Designing a nanobody against a DUF4404 family protein

The target is a DUF4404 family protein from Desulfobacterales: MLKHTLEKIETKIKYSPNIPKDKKKEYFELLNELNADINELSKTQKETAESIKGFTKISAHEATRDQIDPNLVRISLEGLSSSVKELHASYPKLVNTVNSICSFLSKIGI

The starting binder is a 113-residue nanobody: DVQLQASGGGSVQAGGSLRLSCVASQNISSFDYMGWYRQVPGSQRERVALIVSKYIDYAGSVEGRFTISRDNAKNSIYLQMNNLKPEDSAVYYCRALDDDYYWGQGTQVTVSS

The two are predicted to dock like this:
Amino acid sequence: MLKHTLEKIETKIKYSPNIPKDKKKEYFELLNELNADINELSKTQKETAESIKGFTKISAHEATRDQIDPNLVRISLEGLSSSVKELHASYPKLVNTVNSICSFLSKIGI
Amino acid sequence: DVQLQASGGGSVQAGGSLRLSCVASQNISSFDYMGWYRQVPGSQRERVALIVSKYIDYAGSVEGRFTISRDNAKNSIYLQMNNLKPEDSAVYYCRALDDDYYWGQGTQVTVSS
Repeated sequence: MLKHTLEKIETKIKYSPNIPKDKKKEYFELLNELNADINELSKTQKETAESIKGFTKISAHEATRDQIDPNLVRISLEGLSSSVKELHASYPKLVNTVNSICSFLSKIGI
Repeated sequence: DVQLQASGGGSVQAGGSLRLSCVASQNISSFDYMGWYRQVPGSQRERVALIVSKYIDYAGSVEGRFTISRDNAKNSIYLQMNNLKPEDSAVYYCRALDDDYYWGQGTQVTVSS
């Protein structure tokens, strides 16, 4: 992700009506961590990295909007899971971060 | 500022085909998401198809009949609609995600029995 895109997402998280105040920092830290993991993946698997980036941005935009589209959230999380299913051995940290983001969003009711 | 222009709607008989186009004002390779929605009067817009990188998703009611595609050189996405049915009659809208979501103007599709 570009640096200015993460700054815009941080602002969206700060003002989000759907993410509990005490969980906003945790969510942004997970997104930062995933961004670093995606950058490493992009050196060897550019297409997969682009898919993970796209689905991550959709889930973040939906999680921070006032009127969440739950179908689009579900599709984006399913896309993340599908995109990382072959990466467990090669990129275990990235897979763990994706799983953490999916679990986080499910736990807060998104 | 992103502008999306949908076109290609029209009237056809059941069983016919139409191809919708959506042209963006900027390079579509930067969009994380593009898709098609449709709306009949009195209802909310419903998802028809979407594309994220190489991942494609269709609503169940159109799967097997509609095909979404992307042409980055023409800054366009398309919806090929085959074997059209009267229940496909609606205003069709394209949608994109960059930093925010953007909607195109609608194009009317009318399918007569």

The site is mostly helical. It combines a hydrophobic patch (target Phe55, Ile58, Leu72 and Ile75) with basic residues (target Lys8, Lys12, Lys53 and Lys57) and acidic ones (target Glu47, Glu50 and Glu62). Numbering is sequential along each chain rather than by an antibody scheme, and residues belong to the binder unless marked as the target's. All structures and outcomes here are computed, not measured. Each trial modifies the working design, the best so far, and is compared with it.

Trial 1. Q: What do p.Asp57Asn and p.Leu97Tyr do to target engagement? A: Predicted engagement is far weaker. Beforehand, Asp57 in CDR2 rests on target Ile75, and Leu97 in CDR3 on target Ile58 and His61. The variant cannot be placed reliably, so no new contacts explain the loss. Both changes are dropped.

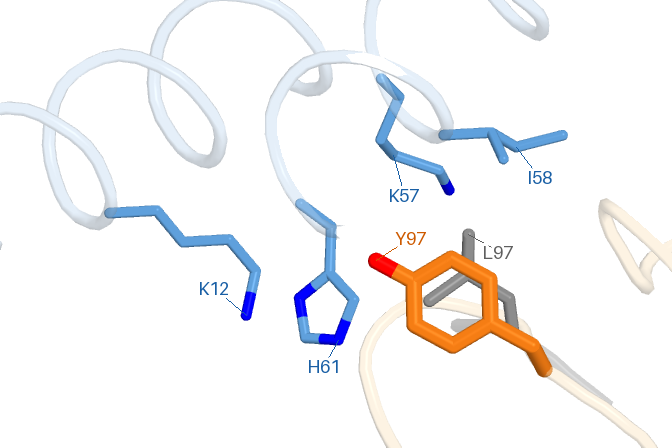
The p.Leu97Tyr change (old side chain gray, new orange) beside target Lys12, Lys57, Ile58 and His61 (blue). Only one of the repeated predictions is pictured each time, with dashes for its possible hydrogen bonds; the text follows the consensus of the predictions, so the two can differ.

Trial 2. Q: Do p.Phe31Leu and p.Asp57Asn raise, lower or preserve binding? A: They raise predicted binding, and both are kept. Position 31 in CDR1 has no lasting target contact either way, and Asn57 still meets target Ile75, so the contacts leave the gain unexplained. Since Asn57 is tolerated here, Tyr97 is the likelier cause of the previous loss.

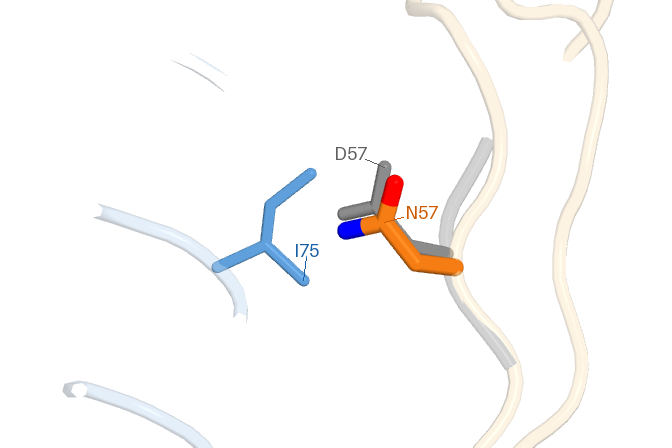
The p.Asp57Asn change beside target Ile75.

Trial 3. Q: How does a variant with p.Ser53Asp and p.Asp98Gly compare with the working design? A: It is predicted to underperform badly and is discarded. Ser53 originally hydrogen-bonds to target Ser51, and Asp98 has a backbone hydrogen bond with target Lys57. No dependable pose emerges, though an acid near target Glu50 or a floppier CDR3 could be costly.

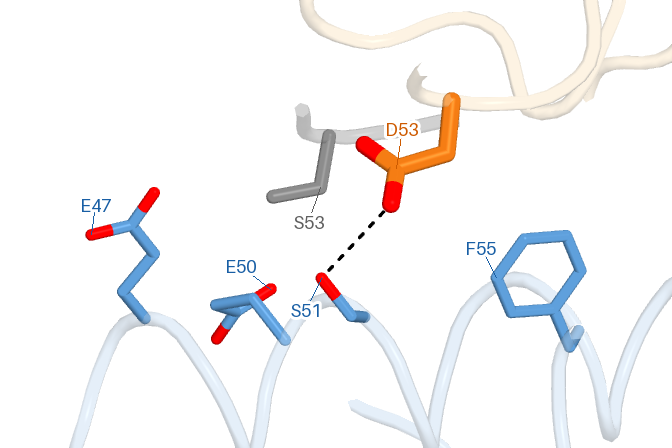
The p.Ser53Asp change beside target Glu47, Glu50, Ser51 and Phe55.

Trial 4. Q: Is p.Asp98Trp a gain-of-binding change? A: No, predicted binding falls steeply, and Asp98 stays. The binder again has no reliable placement. A bulky indole may fit poorly where aspartate lies beside target Lys57.

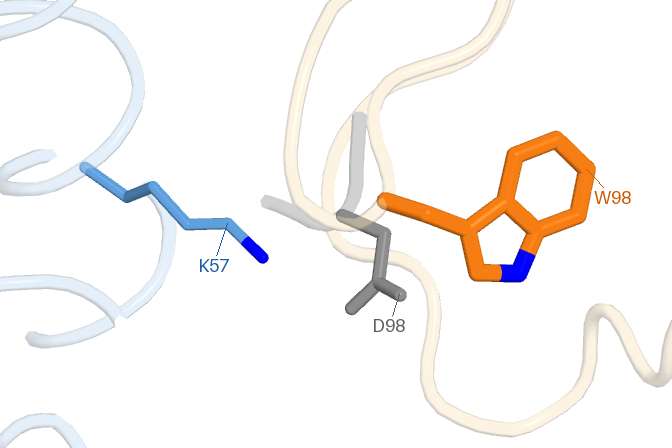
The p.Asp98Trp change beside target Lys57.

Trial 5. Q: Do p.Ser53Leu and p.Asp99Gln make a better or a worse binder? A: A far worse one in the model, so neither is kept. Leu53 reaches target Gly54, Phe55 and Ile58 but gives up the hydrogen bond to target Ser51. Gln99 loses the salt bridge to target Lys8 and only grazes target His61. Either change could be responsible.

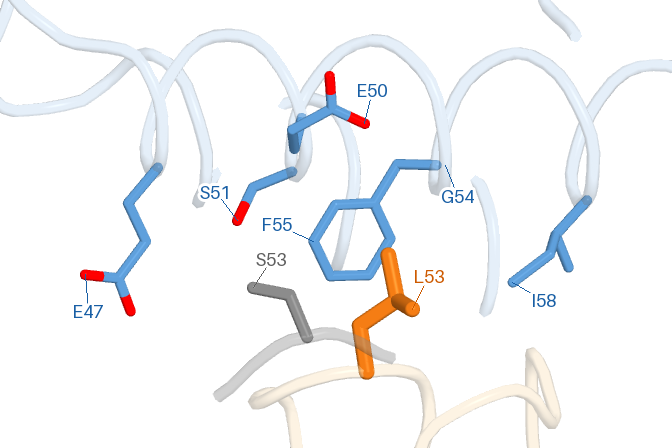
The p.Ser53Leu change beside target Ser51, Gly54, Phe55 and Ile58.

Trial 6. Q: What follows for engagement from p.Tyr33Ala and p.Ser53Ala? A: Predicted engagement is stronger, and both are kept. Ala33 only brushes target Ile58, which tyrosine leans against. Ala53 sits against target Glu50 and Ser51 without serine's hydrogen bond. Smaller side chains may let the loops settle against the helix, though neither change is tested alone.

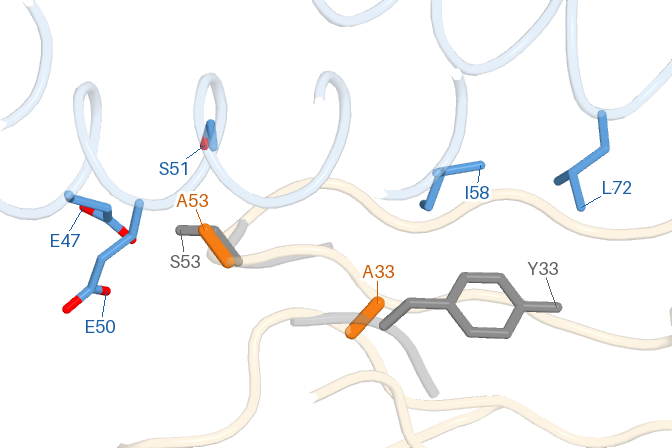
The p.Tyr33Ala and p.Ser53Ala changes beside target Glu50, Ser51 and Ile58.

Trial 7. Q: Which way do p.Ala53Leu and p.Tyr55Gln move binding? A: They lower predicted binding sharply and are dropped. Position 53 leaves target Glu50 and Ser51 for target Gly54, Phe55 and Ile58, and the binder shifts. Gln55 keeps tyrosine's contact with target Phe55 but not with target Ser51. Both crowding and the missing aromatic ring are plausible causes.

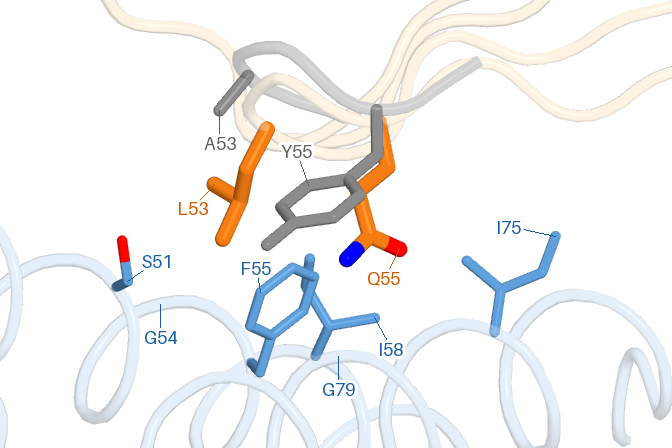
The p.Ala53Leu and p.Tyr55Gln changes beside target Ser51, Phe55 and Ile58, with the old binder overlaid on the new pose.

Trial 8. Q: How do p.Ala53Thr and p.Tyr55Gln fare against the working design? A: They are predicted to fall far behind and are discarded. Thr53 touches target Ser51 but loses target Glu50, while Gln55 again retains only target Phe55. The shared glutamine suggests that aromatic packing matters, although both trials also enlarge position 53.

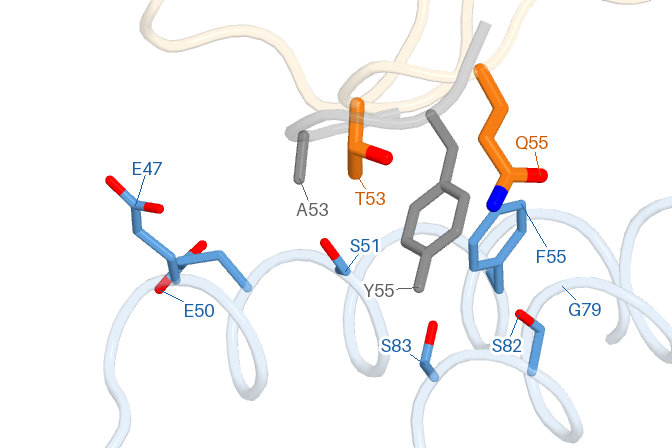
The p.Ala53Thr and p.Tyr55Gln changes beside target Glu50, Ser51 and Phe55.

Trial 9. Q: Does p.Asp100Tyr count as a gain of binding? A: No, it brings a large predicted loss, and Asp100 stays. A salt bridge to target Lys12 gives way to a glancing contact with target Lys8. Neighboring CDR3 residues gain hydrogen bonds, but these apparently cannot replace the charge pair.

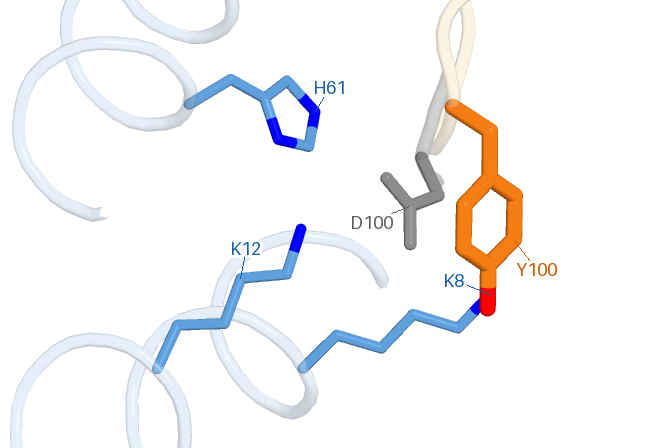
The p.Asp100Tyr change beside target Lys8, Lys12 and His61.

Trial 10. Q: Is the binder better or worse with p.Asp100Glu and p.Tyr101Thr? A: It is predicted to be far worse, so neither is kept. Glu100 retains the charge yet loses the bridge to target Lys12, suggesting that length matters too. Thr101 scarcely reaches target His61, against which tyrosine rests. The two costs cannot be separated.

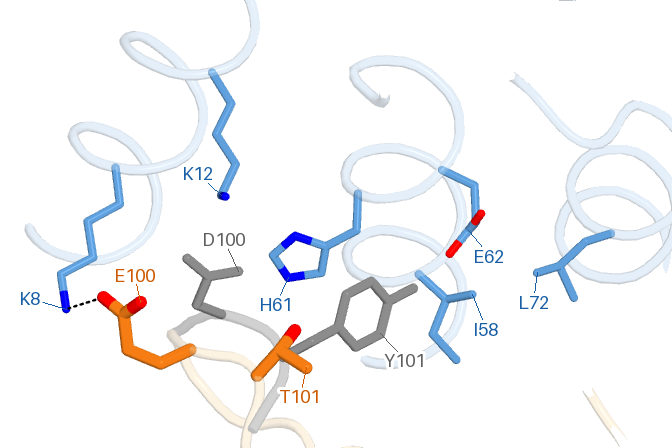
The p.Asp100Glu and p.Tyr101Thr changes beside target Lys12, His61 and Glu62.

Trial 11. Q: What does p.Asp32His mean for engagement? A: Predicted engagement strengthens, and His32 is kept. Asp32 forms salt bridges with target Lys53 and Lys57, whereas histidine hydrogen-bonds to target Glu50 and Lys57 and lies against target Glu50, Lys53 and Gly54. A ring that can both donate and accept hydrogen bonds may suit this mixed-charge surface better. Asp98 also picks up a salt bridge to target Lys57.

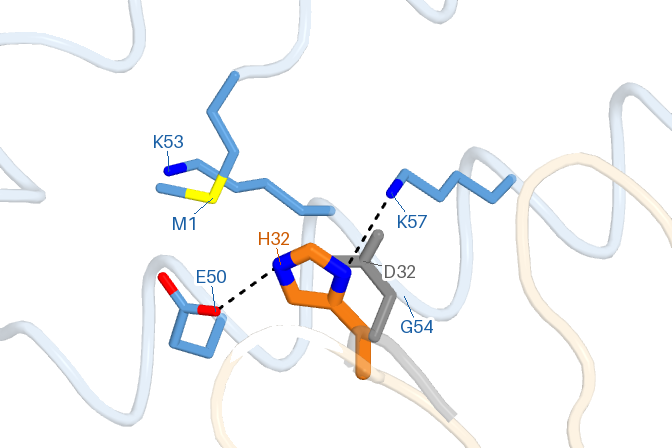
The p.Asp32His change beside target Glu50, Lys53, Gly54 and Lys57.

Trial 12. Q: Do p.Ala53Asp and p.Asp98Leu raise, lower or preserve binding? A: They greatly lower predicted binding and are dropped. Asp53 loses alanine's contacts with target Glu50 and Ser51 and only skims target Phe55 as the binder moves. Leu98 has a backbone hydrogen bond to target Lys57 in place of the salt bridge. Repulsion from target Glu50 and the lost charge pair may both contribute.

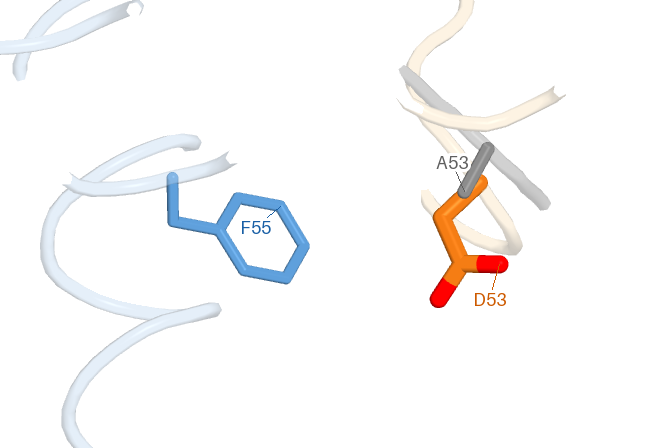
The p.Ala53Asp change beside target Phe55, with the old binder overlaid on the new pose.

Trial 13. Q: How does p.Ala33Ile measure up to the working design? A: It is predicted to underperform, though less severely than the earlier losses, and Ala33 stays. Isoleucine keeps target Ile58 and adds contacts with target Gly54 and Lys57, but Asp98 loses its bridge to that lysine. Bulk here may disturb CDR3.

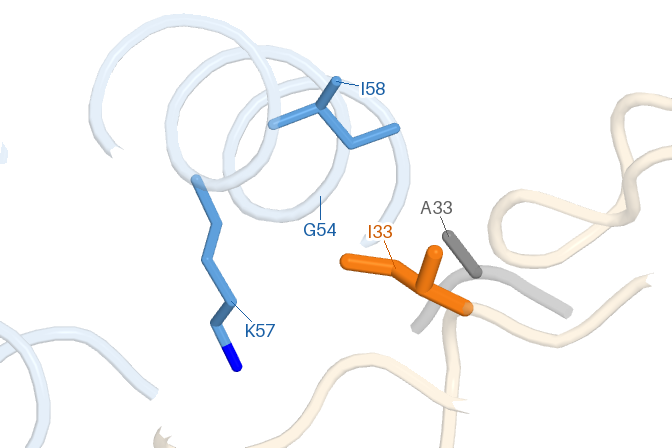
The p.Ala33Ile change beside target Gly54, Lys57 and Ile58.

Trial 14. Q: Do p.Asp98Glu and p.Asp99Gln give a gain-of-binding variant? A: No, predicted binding drops heavily, and both are discarded. Glu98 preserves the bridge to target Lys57. Gln99 holds none of aspartate's contacts with target Thr5, Lys8, Lys12, Lys57 and His61. That points toward position 99, although it is never changed alone.

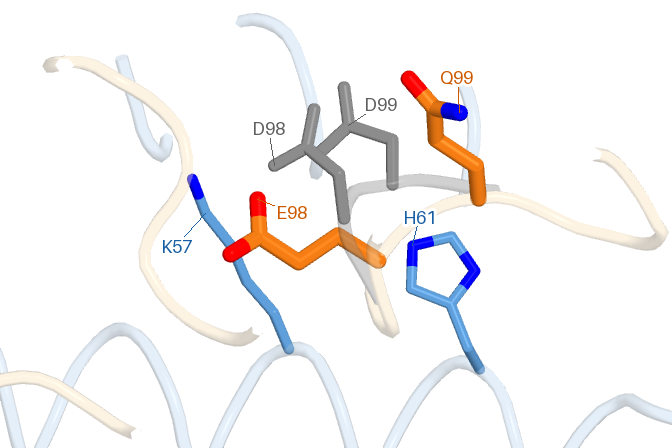
The p.Asp98Glu and p.Asp99Gln changes beside target Lys57 and His61, with the old binder overlaid on the new pose.

Trial 15. Q: Would you expect a better or a worse binder from p.Asp100Ala and p.Tyr101Arg? A: The prediction is far worse, and neither is kept. Ala100 forfeits salt bridges to target Lys8 and Lys12. Arg101 loses tyrosine's contacts with target His61 and Leu72 and its hydrogen bond to target Glu62. A more positive loop probably suits this lysine-rich area poorly.

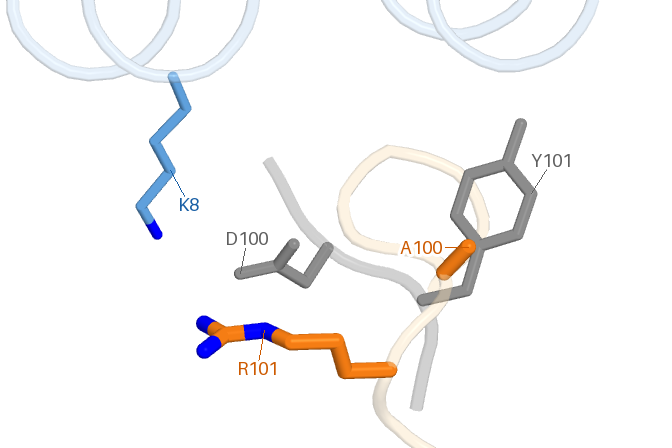
The p.Asp100Ala and p.Tyr101Arg changes beside target Lys8, with the old binder overlaid on the new pose.

Trial 16. Q: How does engagement respond to p.His32Asp and p.Asn57Asp? A: It is predicted to be far weaker, so both reversions are dropped. Asp32 regains a bridge to target Lys57 but puts negative charge beside target Glu50, histidine's hydrogen-bond partner. Position 57 touches target Ile75 either way. Trial 11 supports a cost at position 32, while the share of Asp57 is unknown.

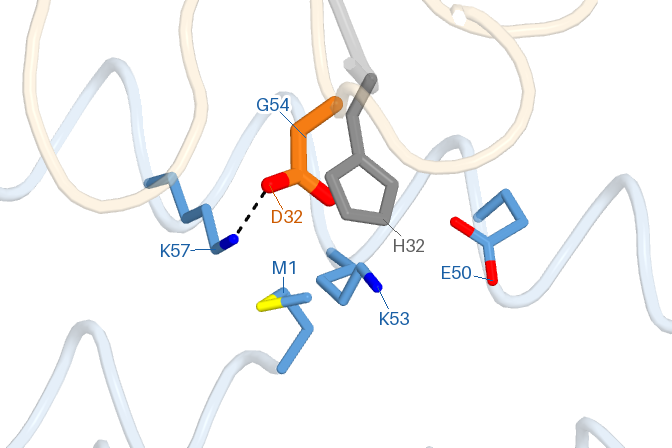
The p.His32Asp change beside target Glu50, Lys53, Gly54 and Lys57.

Trial 17. Q: Does p.Val52Ile raise, lower or preserve binding? A: It lowers predicted binding greatly, and Val52 stays. Valine fits against target Ser51, Gly54 and Phe55, while isoleucine trades target Ser51 for target Ile58. The binder shifts, and Asp99 loses hold of target Thr5. The close fit over the glycine may leave no room for an extra carbon.

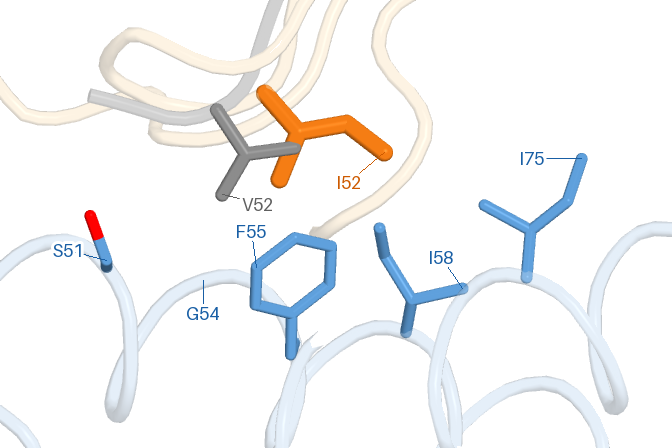
The p.Val52Ile change beside target Ser51, Gly54, Phe55 and Ile58.

The best design overall comes from trial 11 and carries p.Phe31Leu, p.Asp32His, p.Tyr33Ala, p.Ser53Ala and p.Asp57Asn. It is predicted to be far better than the start, with a confidently modelled interface.

Its sequence is: DVQLQASGGGSVQAGGSLRLSCVASQNISSLHAMGWYRQVPGSQRERVALIVAKYINYAGSVEGRFTISRDNAKNSIYLQMNNLKPEDSAVYYCRALDDDYYWGQGTQVTVSS

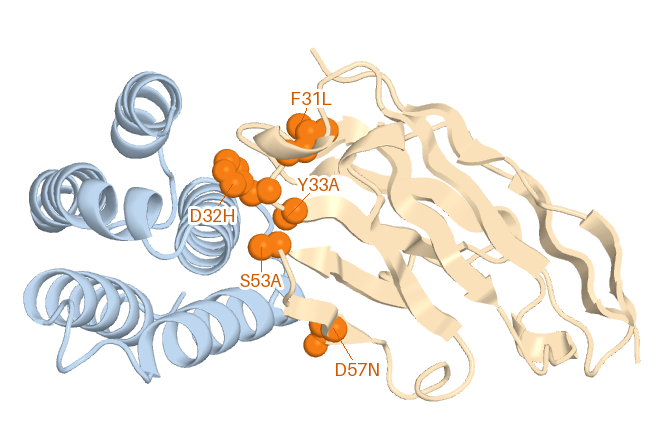
The final complex, with the target pale blue, the binder pale orange and the changed side chains as orange spheres.

Against this target, the predictions favor histidine at binder position 32, between target Glu50 and Lys57, and compact side chains along the same helix: Ala33, Val52 and probably Ala53. They favor keeping Asp98, Asp99 and Asp100 facing target Lys8, Lys12 and Lys57. Tyr55, Leu97 and Tyr101 cover the hydrophobic patch and appear worth retaining, though that evidence comes from paired changes. The predictions argue against extra bulk at positions 33, 52 and 53, acids near target Glu50, and replacing the CDR3 aspartates, even when a change adds contacts.